Reshaping a minibinder against a BadM/Rrf2 regulator

The surface this binder covers is a patch of helices and loops, with aromatic side chains and two prolines bordered by charged and polar groups. It belongs to a bacterial transcriptional regulator of the BadM/Rrf2 family.

Target sequence: MAITQKCQYALRALFELACREGEGPVRIGTVAEAQNIPPRFLEGILNTLKAGGFVESTRGKEGGYRLLRPARDISVGDVIRYLQGSLSQVDCDPGSSREPCGLYGDCVFRPLWERAQKALESVYDSTTIQDFVDRQAERERCGSPRRSCGGRDPETPVERGERT

Starting binder, 82 residues: SNLRPRERRQEIEFMAEGLRLQVRHLREGAAERARAAGETDPERLAAEARADERDKEFFLRFLPAMLRENGISAREVLRAAQ

Folding the sequences together gives this model.
Amino acid sequence: MAITQKCQYALRALFELACREGEGPVRIGTVAEAQNIPPRFLEGILNTLKAGGFVESTRGKEGGYRLLRPARDISVGDVIRYLQGSLSQVDCDPGSSREPCGLYGDCVFRPLWERAQKALESVYDSTTIQDFVDRQAERERCGSPRRSCGGRDPETPVERGERT
Amino acid sequence: SNLRPRERRQEIEFMAEGLRLQVRHLREGAAERARAAGETDPERLAAEARADERDKEFFLRFLPAMLRENGISAREVLRAAQ
């Protein structure tokens, strides 16, 4: 199973907006820098999330994006279904109109695949954007500095030495 | 690549849309920002141009990595973007 790059960036964007819940609209450049997402890809992602009712935008100089739904009400499963269409990990999804009982989808094994699929869905549907915000806050309280997801290092002595 | 055909098409369309937006931003971004803001300060206008160049460089570095990670050719993305 693969989660698309688009979906991974969407989860990062929602996480960043959730970290800033209460600060008002967040500019796209702020999210892009914090999460290491090219701004034009992020623009498309935010427009898609807005159409899905996950975020809202405000125009103007002090405009930007913010969560439309509380972070605790946005599950990972919700986001994946919206962006990719399903959480299916196997080709013979029980709800599929394709031949579910073909040679590859042998009926003897179908209960196993269904149980595995339900376990995956349970993990994604019980995991919210707020859970990641809480985990980050706990890390910061335990003395872990806030990480940049982009891995940005403001300065490296080697780079300055070479350029000077 | 582990993408199924449906997800693969979605990624191609995502990359194509990102490319179209980047091209539009580079053609229209500096001119539209200057017009909208009424900015006449040469240093601020130069800073805007530098930011546009950084966005372009970031995009050009990022896109090849996305192509490699997803097993998608540049031709497929360019064709989808026109």

All structures and binding effects here are computed from modelled interfaces, not measured. Each mutant is compared with the parent sequence, the best design so far, and replacements are always in the binder.

Problem: H25, in helix 1, rests against target R40. Would binding suffer with H to F at position 25?

Solution: Yes, it is predicted to suffer, and no reliable bound arrangement emerges. Histidine's polar ring may suit the arginine better.

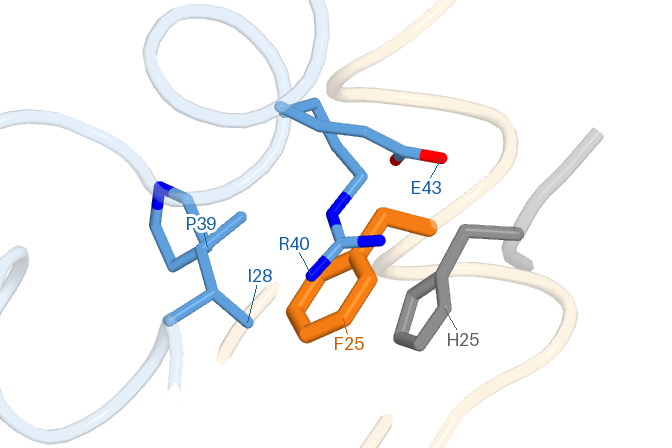
H to F at position 25, overlaid on the parent's pose, with the old side chain gray, the new orange, and target I28, P39, R40 and E43 blue. Only one of the repeated predictions is pictured each time, with dashes for its possible hydrogen bonds; the text follows the consensus of the predictions, so the two can differ.

Problem: Q10, in helix 1, grazes target T4, L83 and Q84. Is Q to V at position 10 harmful or helpful?

Solution: Harmful, as modelled, leaving the binder's placement uncertain. Valine may lack the reach and polarity this spot needs.

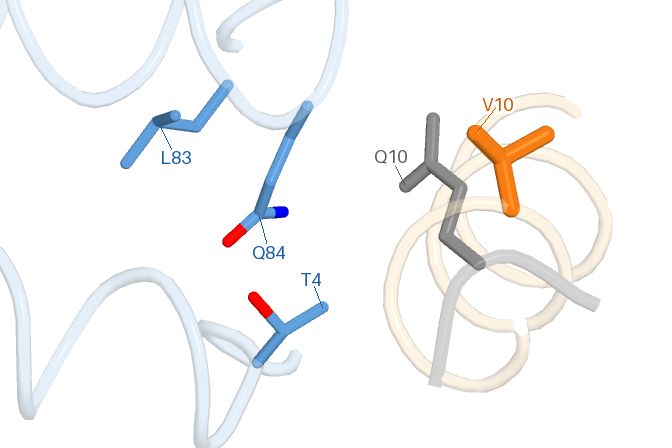
Q to V at position 10, overlaid near target T4, L83 and Q84.

Problem: E7, in helix 1, touches target T4. How does E to L at position 7 affect binding?

Solution: Negatively, the prediction suggests, with no dependable pose. Leucine may be too greasy for this polar neighborhood.

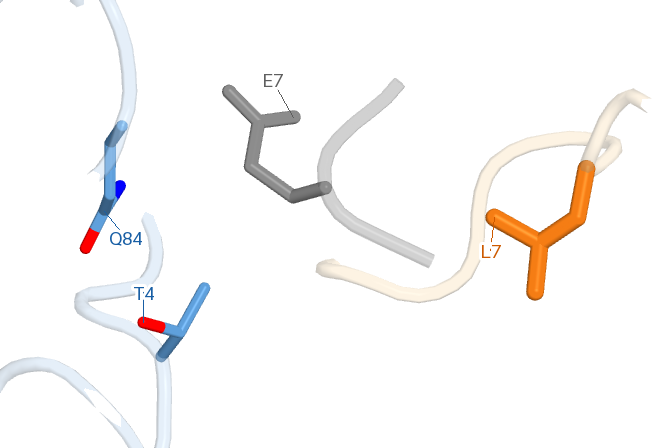
E to L at position 7, overlaid near target T4 and Q84.

Problem: L21, in helix 1, leans on target R40. Does L to Y at position 21 improve binding, or is it a liability?

Solution: It is a predicted liability. The new contacts are uncertain, but the larger ring may crowd the site.

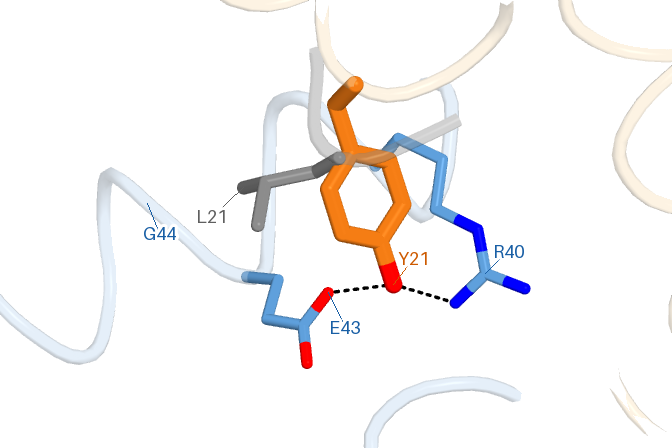
L to Y at position 21, beside target R40, E43 and G44.

Problem: R4, in a loop, hydrogen-bonds to the backbone of target S88. Would binding suffer with R to N at position 4?

Solution: No, predicted binding improves, and N4 joins the parent sequence. It makes no lasting target contact, and binder M66 loses touch with target F41, so the contacts do not explain the gain.

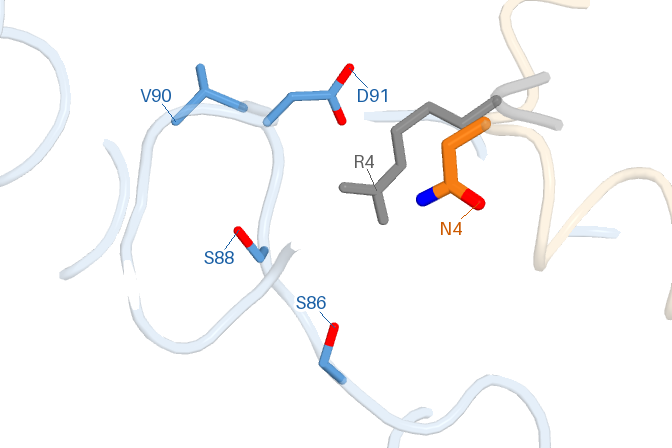
R to N at position 4, with target S86, S88, V90 and D91.

Problem: L21 now touches target R40 and E43. Is L to N at position 21 harmful or helpful?

Solution: Very harmful, by prediction, with no convincing complex. Since tyrosine also loses, a medium-sized nonpolar residue probably fits best against the carbon stems of these charged side chains.

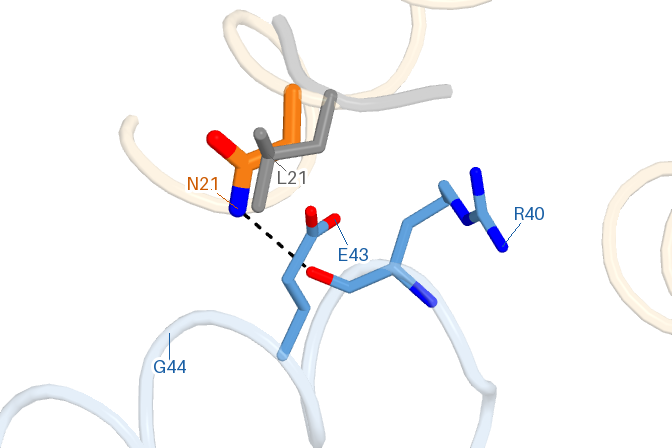
L to N at position 21, beside target R40, E43 and G44.

Problem: L63, in helix 3, has no consistent target contact. What is the impact of L to P at position 63?

Solution: Strongly negative in the model, which cannot place the binder reliably. Proline lacks a backbone hydrogen-bond donor and probably disrupts the helix.

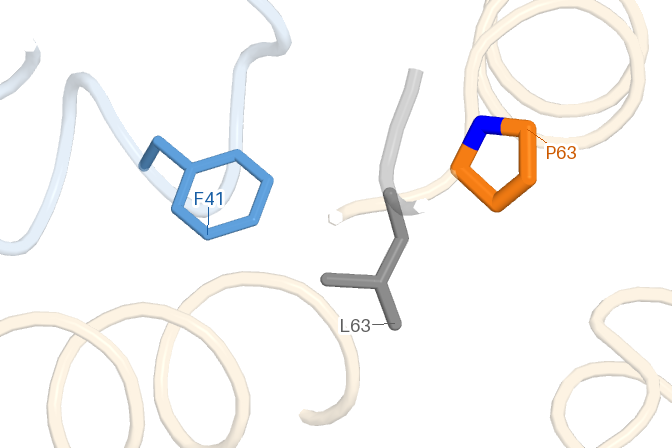
L to P at position 63, overlaid near target F41.

Problem: Q10 now lies against target Q84. Is Q to E at position 10 an improvement or a liability?

Solution: A large predicted liability, with the pose in doubt. The shapes are similar, so the added charge or lost amide donor is the likely cause.

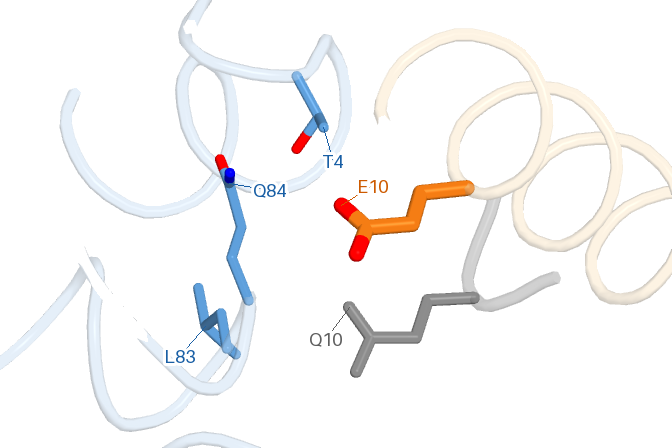
Q to E at position 10, beside target T4, L83 and Q84.

Problem: D55, in helix 3, touches target P39 and forms a salt bridge with target R40. Would binding suffer with D to E at position 55?

Solution: No, computed binding improves, and E55 is kept. It preserves both contacts and also nestles against R40, while binder E11 gains a hydrogen bond to target T4. The extra carbon probably lets the acid lie along the arginine.

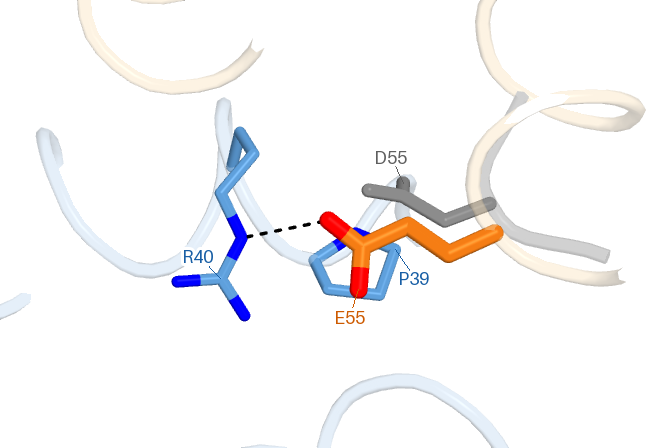
D to E at position 55, beside target P39 and R40.

Problem: F62, in helix 3, contacts target Y9, P38 and F41. Is F to E at position 62 harmful or helpful?

Solution: Very helpful, as modelled, and E62 is carried forward. It touches only target P38, but binder L63 and M66 now reach target F41. Binder Q10 and E11 lose hydrogen bonds to the target's Q84 backbone and T4, respectively, and binder F14 leaves target Q5. Removing the ring may let helix 3 settle better, outweighing those losses.

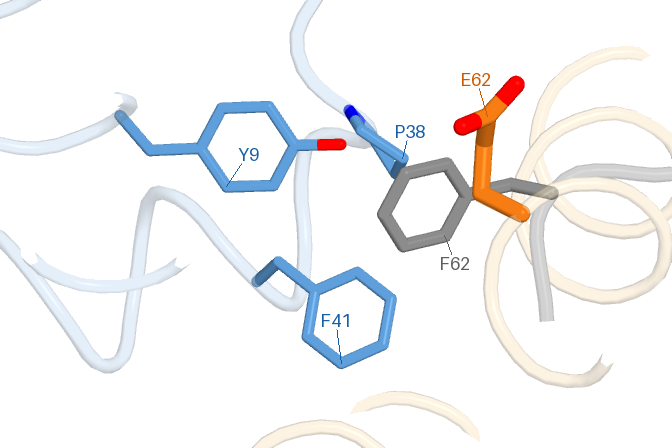
F to E at position 62, beside target Y9, P38 and F41.

Problem: E62 sits against target P38. How does E to I at position 62 affect binding?

Solution: The predicted effect is strongly negative. Isoleucine still touches P38, but binder L63 loses target F41. Branching near the backbone may obstruct the helix's fit, as the ring perhaps does.

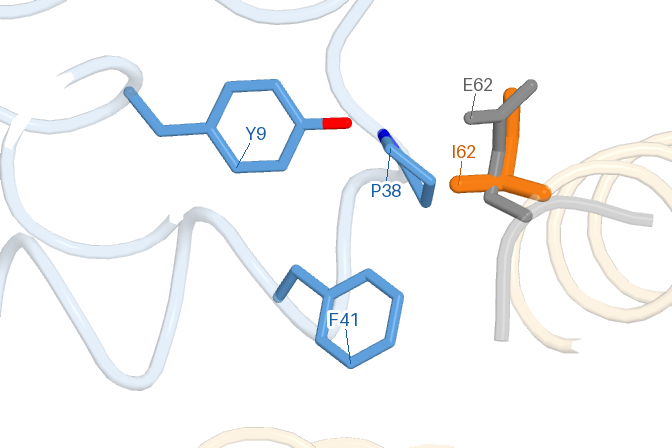
E to I at position 62, beside target Y9, P38 and F41.

Problem: Starting again from E62 against target P38, is E to M at position 62 an improvement or a liability?

Solution: Neither; predicted binding is about the same, and E62 stays. Methionine retains the P38 contact, though binder E7 loses target T4. A flexible, unbranched chain seems to matter more here than charge.

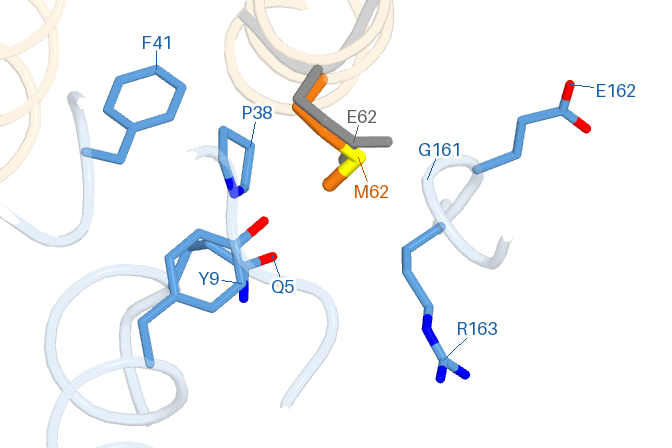
E to M at position 62, with target residues including Q5, Y9, P38 and F41.

Problem: F58, in helix 3, covers target N36, I37 and P38. Would binding suffer with F to N at position 58?

Solution: Yes, severely, according to the prediction, and no trustworthy pose remains. Small, polar asparagine probably cannot replace the ring's broad contact with this loop.

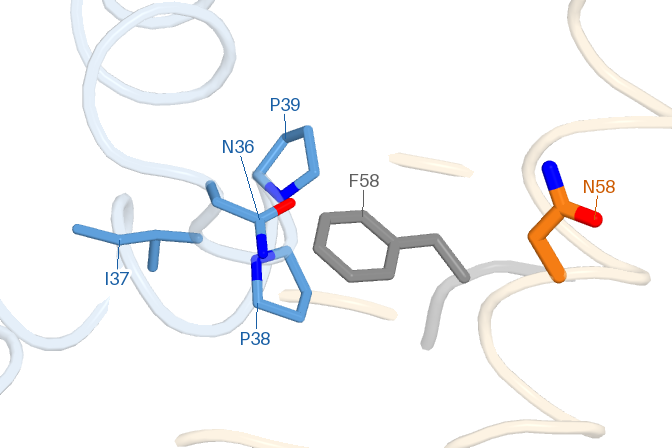
F to N at position 58, overlaid near target N36, I37, P38 and P39.

Problem: R6, in helix 1, hydrogen-bonds to the backbone of target Q84. Is R to K at position 6 harmful or helpful?

Solution: Roughly neutral in the model, so R6 stays. Lysine only brushes target Q84 and G85, and binder E7 loses target T4. The hydrogen bond apparently contributes little.

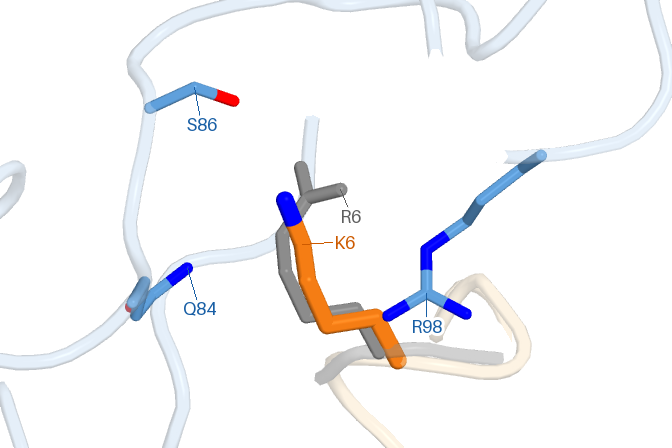
R to K at position 6, with target Q84, S86 and R98.

Problem: E7 touches target T4 and now hydrogen-bonds to target Q84. What is the impact of E to Y at position 7?

Solution: Strongly negative, by prediction, with the binder's placement unresolved. Together with the leucine mutant, this suggests a need for glutamate's slim shape and charged tip.

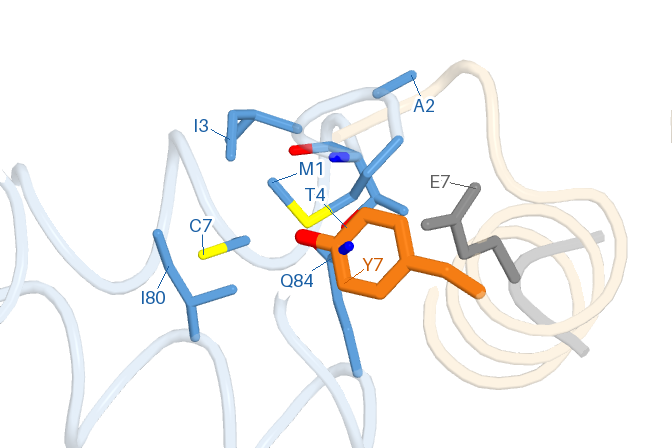
E to Y at position 7, overlaid near target residues including T4 and Q84.

Problem: Q10 still meets target Q84. Does Q to L at position 10 improve binding, or is it a liability?

Solution: It is a major computed liability, yielding no clear arrangement. With valine and glutamate also losing, glutamine's neutral amide appears to be what suits this site.

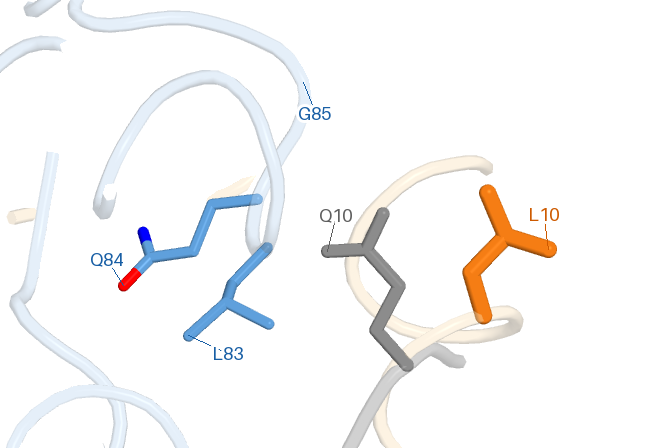
Q to L at position 10, overlaid near target L83, Q84 and G85.

The best design combines R to N at position 4, D to E at position 55 and F to E at position 62. It is predicted to bind far better than the start, with a confidently modelled interface.

Final sequence: SNLNPRERRQEIEFMAEGLRLQVRHLREGAAERARAAGETDPERLAAEARADEREKEFFLRELPAMLRENGISAREVLRAAQ

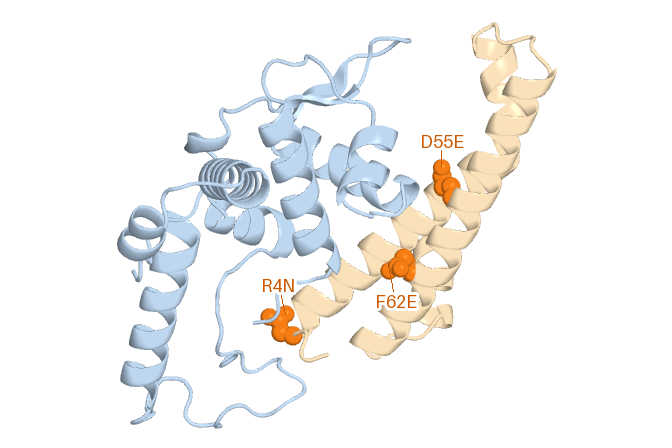
The final complex, with the target pale blue, the binder pale orange and the replaced side chains as orange spheres.

The predictions favor a binder that grips this target with two helices. Helix 1 wants glutamate at 7 and glutamine at 10 near target Q84, and leucine at 21 and histidine at 25 against target R40. Between them, binder F14 covers target K6, Y9, F41 and I45, although no mutant tests it.

On helix 3, the predictions favor glutamate at 55 for target R40, an aromatic ring at 58 over the target loop, and flexible glutamate or methionine at 62, leaving binder L63 and M66 against target F41. In the binder's loop, asparagine is preferred to arginine at 4. The choices to avoid are hydrophobic replacements at 7 or 10, an acid at 10, tyrosine or asparagine at 21, phenylalanine at 25, a small polar residue at 58, phenylalanine or isoleucine at 62, and proline at 63.